Scientist: Which surface of the target does the binder cover?

Colleague: Mostly a strand, loops and a helix near the start of the chain of an anaerobic ribonucleoside-triphosphate reductase activating enzyme from Desulfovibrionaceae. All structures here, and the binding outcomes drawn from them, are computed rather than measured.

Scientist: The target sequence is: MNSAWSYVRGFERVSLCDWPGCNTSVIFMGGCNMRCPTCHNYTIAWQPEQVPAISRQSILTYLKNRAKWIDGVVVTGGEATLVPQLETVLHDIKALGMRIKLDTNGMRPDVVESLMQQQLVDLFAVDVKGPWELYPRLTGGTHSPEEARTGLSRIFALAQTAPEAFLFRLTQIPVLTPDHIDTARQYLPQGFTLKLQDYVAPRRSHAETDSETRRMSGDVVTRPHSAGHTESAQSQRH

The starting minibinder, with 73 residues, is: NRLIEEMIRILKDKGVNVEGEIREELKKLSKEEQVLYLIRILRKYLSPEELEELYREGIRKYFEEEPDEIFDQ

Structure prediction before any mutation:
Amino acid sequence: MNSAWSYVRGFERVSLCDWPGCNTSVIFMGGCNMRCPTCHNYTIAWQPEQVPAISRQSILTYLKNRAKWIDGVVVTGGEATLVPQLETVLHDIKALGMRIKLDTNGMRPDVVESLMQQQLVDLFAVDVKGPWELYPRLTGGTHSPEEARTGLSRIFALAQTAPEAFLFRLTQIPVLTPDHIDTARQYLPQGFTLKLQDYVAPRRSHAETDSETRRMSGDVVTRPHSAGHTESAQSQRH
Amino acid sequence: NRLIEEMIRILKDKGVNVEGEIREELKKLSKEEQVLYLIRILRKYLSPEELEELYREGIRKYFEEEPDEIFDQ
Repeated sequence: MNSAWSYVRGFERVSLCDWPGCNTSVIFMGGCNMRCPTCHNYTIAWQPEQVPAISRQSILTYLKNRAKWIDGVVVTGGEATLVPQLETVLHDIKALGMRIKLDTNGMRPDVVESLMQQQLVDLFAVDVKGPWELYPRLTGGTHSPEEARTGLSRIFALAQTAPEAFLFRLTQIPVLTPDHIDTARQYLPQGFTLKLQDYVAPRRSHAETDSETRRMSGDVVTRPHSAGHTESAQSQRH
Repeated sequence: NRLIEEMIRILKDKGVNVEGEIREELKKLSKEEQVLYLIRILRKYLSPEELEELYREGIRKYFEEEPDEIFDQ
């Protein structure tokens, strides 16, 4: 079995917009349990074998040498909760004194609970993509309304036990009306707000899907390009 | 470096004295570390919106385009 580090398919050295108030590096994990038509990381998420893995040593060496300047690491990509033994990656990062923000679609609440119990994640940023009835369309047919409701209801219950460790966000993709957004907002437990994110259309140079719709990106920022950071490291997430 | 010069100009415009301690620290740092150091100072003087704009207009592009002496070895 390959190590959990073998799932890392992208690395951004510095982001100022993925975690407000923090200087962060960003790690992109390959693989996803969704096929969202508006995914900005679709190559990493759907076809991770097309993207070279980024070595553990390269990332940890960078983080160690920049630990004075980098406050935390954002773990995102496809869906990081799918990575077997993800905790080994998180533990290696925590050992350097970094805080961790984990982006997740919320469909693996058992993994989220386990990571909470191990105190390996400082902030879970959880997507609430829209009303339950739209999840088949929003996820490219991967998740039913009942699966979405069940998974996220467990995440909401976990969030009530540790409110400071969770935020909930919605990307304002074009198919969502204000009523859809209001409906999604009502799912959240009392004391939580749904953070709305602007939609940024995926670039045409990323593969086009038959069912693709434009989505508004709140987490997808225009990623800097460099010779070492083009599409393999520099996928948009705002 | 154009980004570092711009970051220093912004600090001067905010009334920060960049010629003493900041200049001495910059001399000790690699170019990437200089950018990171200046970001930390700029957080004290820029609003989150101003810093995000600087990130999008310059800092992000710097990290896209400049090889990293440690990471890219």

The first trial is I39A. In helix 3 of the binder, I39 rests against target L16. What happens?

Colleague: It is a predicted loss. Alanine still reaches L16, but its lone methyl probably covers less of that hydrophobic side chain.

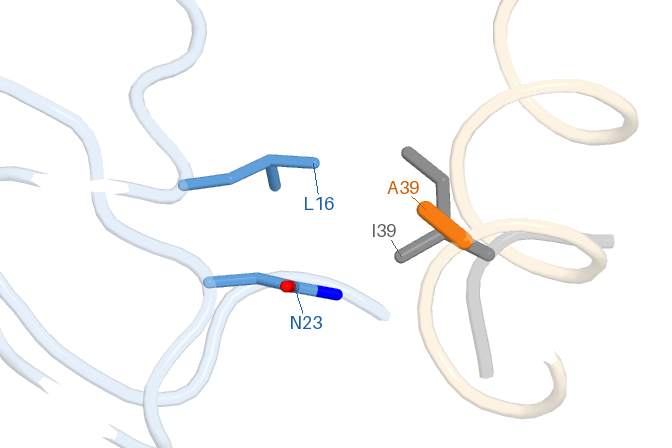
I39A beside target L16 and N23, with the old side chain gray, the new one orange and target residues blue. Each close-up shows one of several predicted models, with close polar atoms joined by dashes; the description keeps to bonds found in a majority of the models.

Scientist: And F63S? In helix 5, F63 lies against target R13 and V14, and its backbone hydrogen-bonds to R13.

Colleague: That is computed to be strongly unfavorable. Serine holds no lasting contact, the binder shifts, and its Y55 leaves target S15 and C17. The ring may be what seats this backbone against the target.

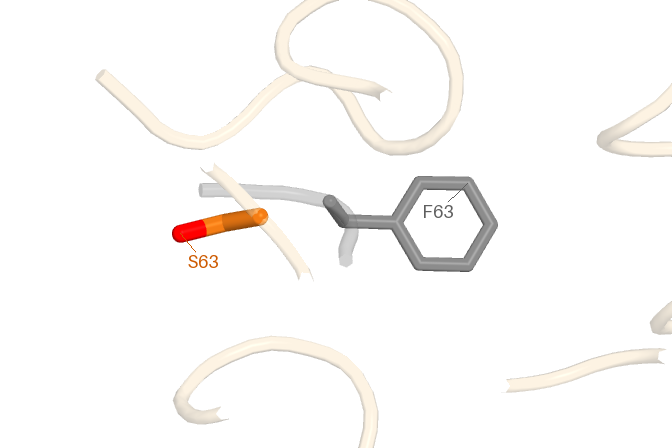
F63S, with the old binder laid onto the new pose and no target residue near enough to draw.

Scientist: What about P48Q, in helix 4, where proline has no consistent contact?

Colleague: A predicted gain, so it enters the parent sequence. Glutamine hydrogen-bonds to the backbone of target L16 and G21 and leans on P20. Its amide likely satisfies loop backbone groups that proline's side chain cannot.

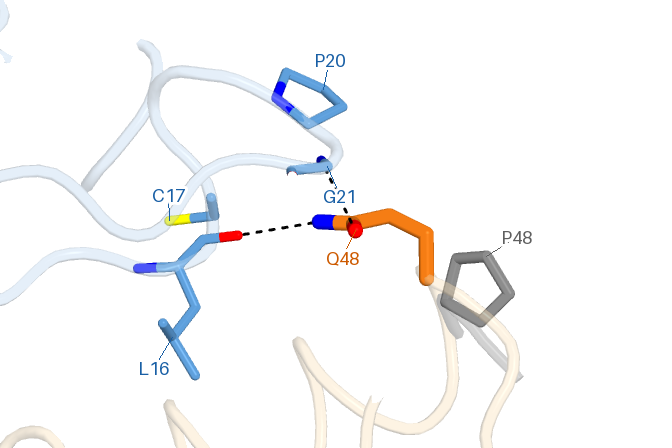
P48Q with target L16, C17, P20 and G21.

Scientist: R56, also in helix 4, only grazes target E231 and S232. How does R56Y compare with the new parent sequence?

Colleague: The prediction is essentially unchanged. Tyrosine meets target C17, but that contact apparently adds little, and R56 stays.

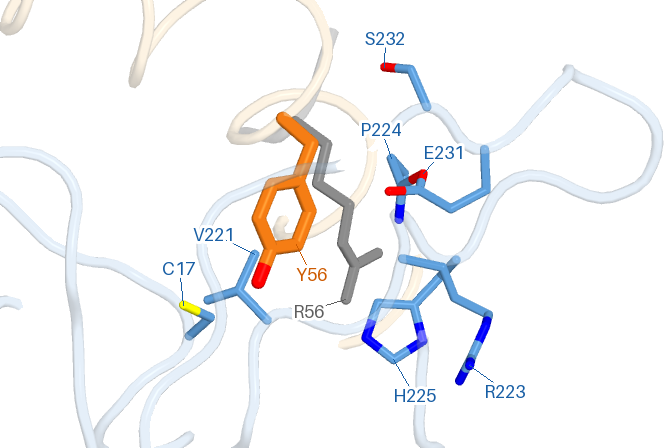
R56Y with nearby target residues, including C17, E231 and S232.

Scientist: Y37, in helix 3, sits against target W69. What does Y37F do?

Colleague: It is predicted to be harmless, though it isn't kept. Phenylalanine preserves the W69 contact, suggesting the hydroxyl is dispensable.

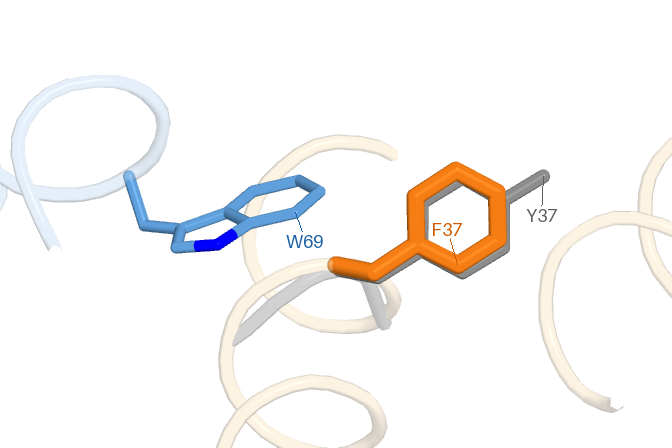
Y37F beside target W69.

Scientist: And R40F? In the same helix, R40 lies on target W69, hydrogen-bonds to the backbone of K68 and W69, and forms a salt bridge with D71.

Colleague: Neither a predicted gain nor a loss, so R40 remains. Phenylalanine keeps only the W69 contact, while binder L36 picks up target R66. Those polar bonds seem to contribute little overall, perhaps because water competes for them.

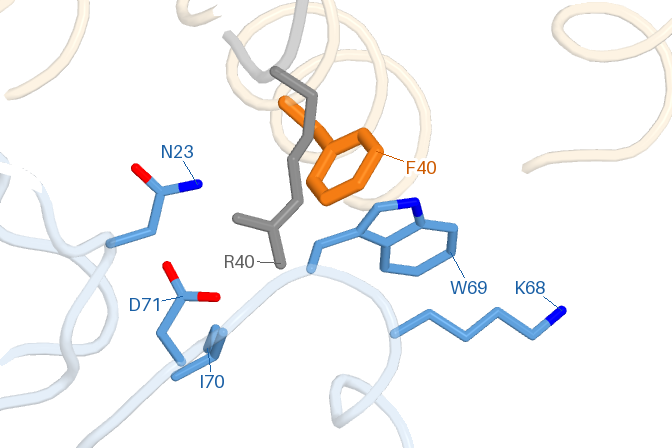
R40F with target N23, K68, W69, I70 and D71.

Scientist: L36, in helix 3, touches target V14 and W69. How does L36I fare?

Colleague: It brings a large predicted loss. Isoleucine touches both residues too, but the pose moves and binder R40 loses its bond to the target K68 backbone. The contacts explain little; branching close to the backbone may fit poorly here.

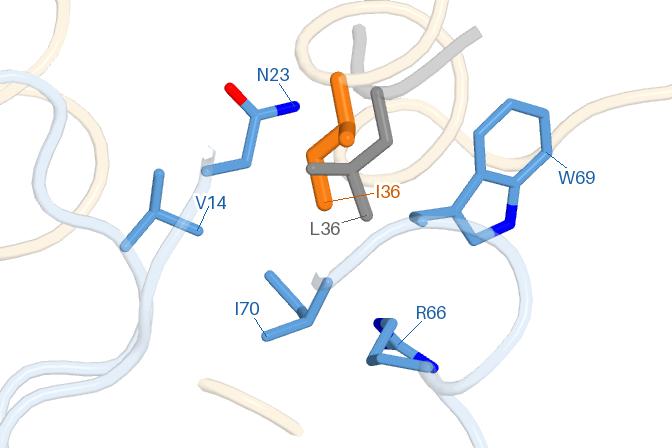
L36I with target V14, N23, R66, W69 and I70.

Scientist: What if F63D replaces the ring lying on target R13 and V14?

Colleague: That is predicted to be harmful. Aspartate finds no stable partner, even in R13, and the binder shifts, its Y55 again leaving target S15 and C17. Both small polar replacements suggest this position needs hydrophobic bulk.

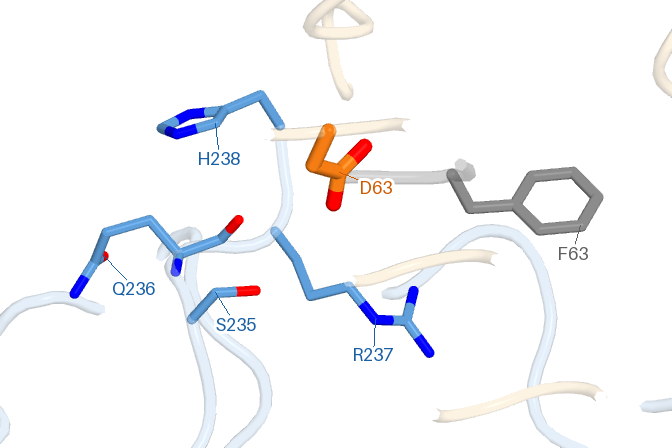
F63D, with the old binder laid onto the new pose, near target S235, Q236, R237 and H238.

Scientist: E64, in helix 5, forms a salt bridge with target R223. What comes of E64I?

Colleague: It is computed to be neutral and isn't adopted. Isoleucine just brushes target R13, so the bridge to the target's tail looks expendable.

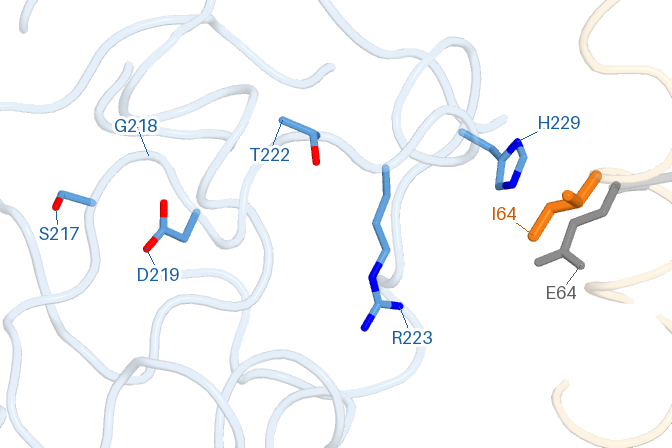
E64I with nearby target residues, including T222 and R223.

Scientist: In the binder's terminal loop, D68 touches target Y62 and R13, pairing with the arginine's charge. What about D68G?

Colleague: No real change is predicted, and D68 stays. The pose moves and glycine hardly reaches R13, suggesting that the interface can spare this charge pair.

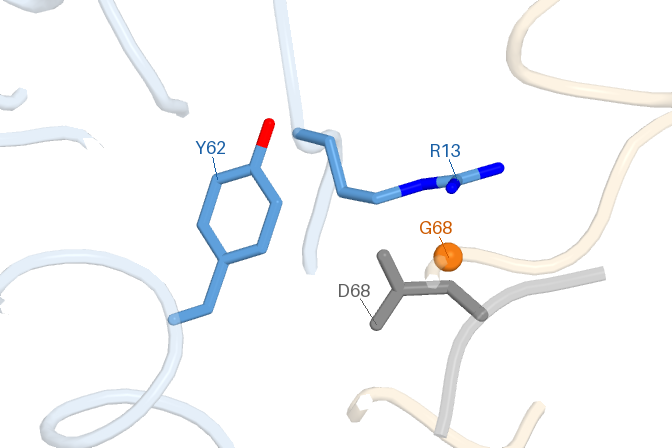
D68G with target R13 and Y62.

Scientist: And R60A, in helix 5, where arginine rests on target V221?

Colleague: This replacement is predicted to be harmless, without being carried forward. Alanine has no regular contact, so touching V221 probably matters little.

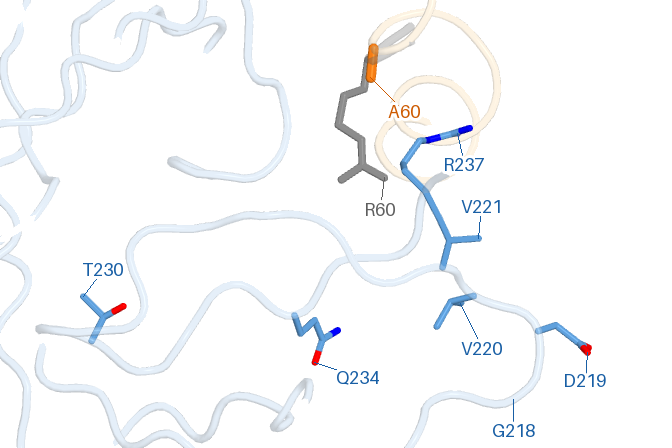
R60A with nearby target residues, including V220 and V221.

Scientist: E32, in helix 3, forms salt bridges with target R13 and R66, and both touches and hydrogen-bonds to Y62. How does E32A do?

Colleague: It is computed to be about level with the parent sequence, which stands. Alanine merely skims R66, but binder E66 now pairs with both arginines, which may compensate.

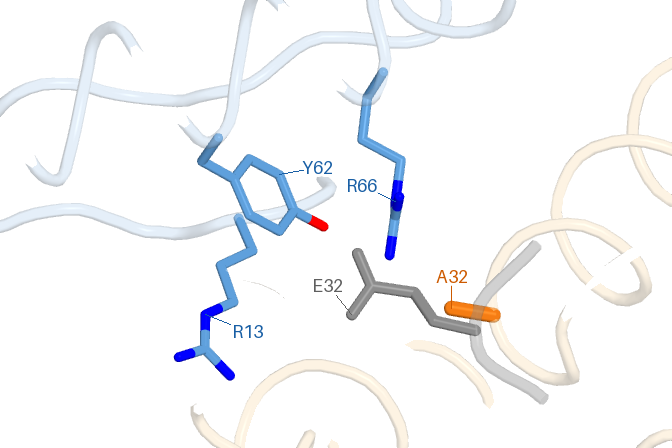
E32A with target R13, Y62 and R66.

Scientist: What does R60D do to the position resting on target V221?

Colleague: It is predicted to be very harmful. Aspartate makes no lasting contact, the binder shifts, and its Y55 loses its hold on target V14, S15 and C17. Since alanine is tolerated, the likely cause is the added negative charge, or aspartate's poor fit in a helix, rather than the missing arginine.

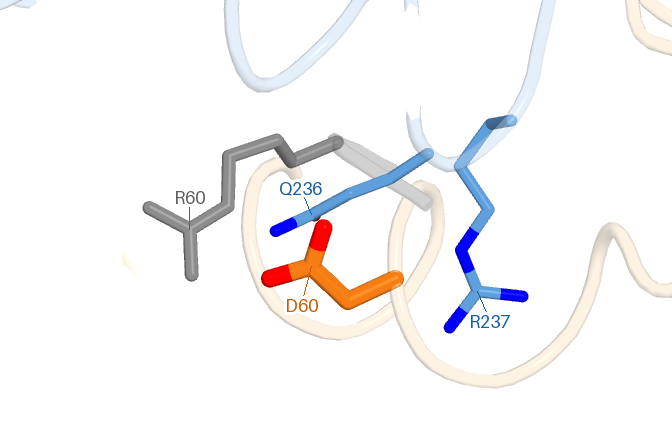
R60D, with the old binder laid onto the new pose, near target Q236 and R237.

Scientist: And E64Q, at the glutamate paired with target R223?

Colleague: The predicted effect is negligible, so E64 remains. Like isoleucine, glutamine only grazes target R13, again implying that the salt bridge is optional.

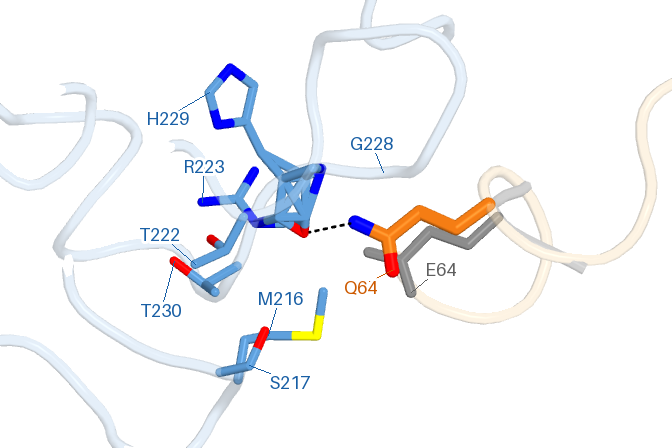
E64Q with nearby target residues, including R223 and H229.

Scientist: R40A takes away the side chain touching target K68, W69 and D71. What follows?

Colleague: It is predicted to be harmless, and the parent sequence is unchanged. Alanine has no steady partner, and binder Y37 leaves W69, while L36 gains target R66. Together with R40F, this suggests position 40 needs neither charge nor bulk.

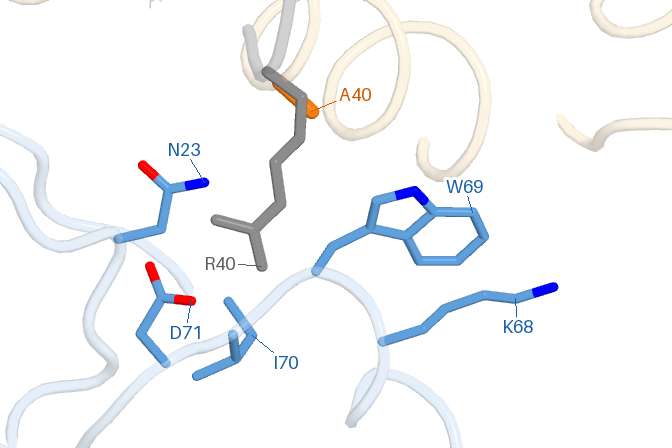
R40A with target N23, K68, W69, I70 and D71.

Scientist: What about L36F, at the leucine against target V14 and W69?

Colleague: That is computed to be favorable, and it is kept. Phenylalanine retains both contacts and adds target R66 and I70. As the pose adjusts, binder Y55 settles against V14 and R60 pairs with target E12, while E32 lets go of R13 and Y62. The ring probably fills this largely hydrophobic patch more fully, without isoleucine's early branch.

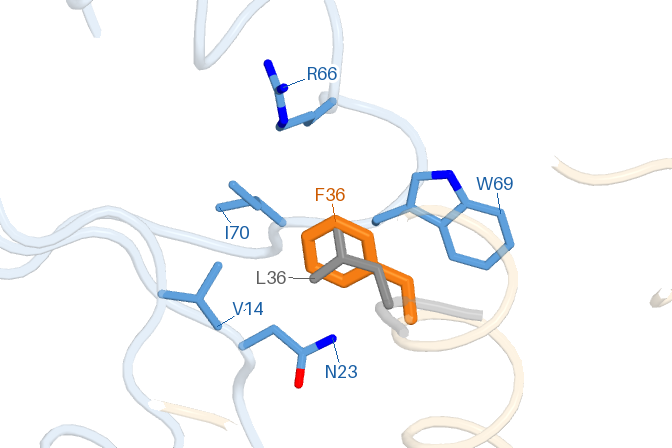
L36F with target V14, N23, R66, W69 and I70.

Scientist: Which design is best overall?

Colleague: The one carrying P48Q and L36F, a large predicted gain over the start, with a confidently modelled interface.

Its sequence is: NRLIEEMIRILKDKGVNVEGEIREELKKLSKEEQVFYLIRILRKYLSQEELEELYREGIRKYFEEEPDEIFDQ

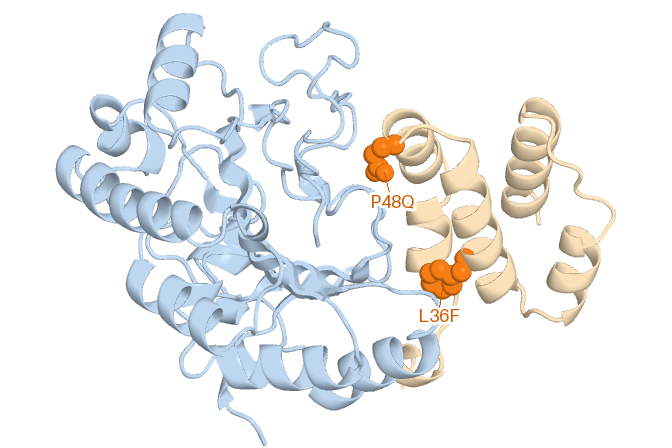
The final complex, with the target pale blue, the binder pale orange and the side chains changed by P48Q and L36F as orange spheres.

Scientist: So what does this target want from a binder?

Colleague: The predictions favor hydrophobic coverage of target V14, L16 and W69: phenylalanine at binder positions 36 and 63, and a substantial nonpolar side chain such as isoleucine at 39. They also favor glutamine at 48, bonding to the target's loop backbone. Binder Y55 lies along target V14 to C17 and loses contacts there in several unfavorable trials, so it looks important, though it is never replaced itself.

The charged side chains at binder positions 32, 40, 60, 64 and 68 each appear dispensable when replaced singly, before F36 is present. The predictions argue against alanine at 39, isoleucine at 36, small polar residues at 63, and aspartate at 60, which in the final pose would face the target's acidic E12.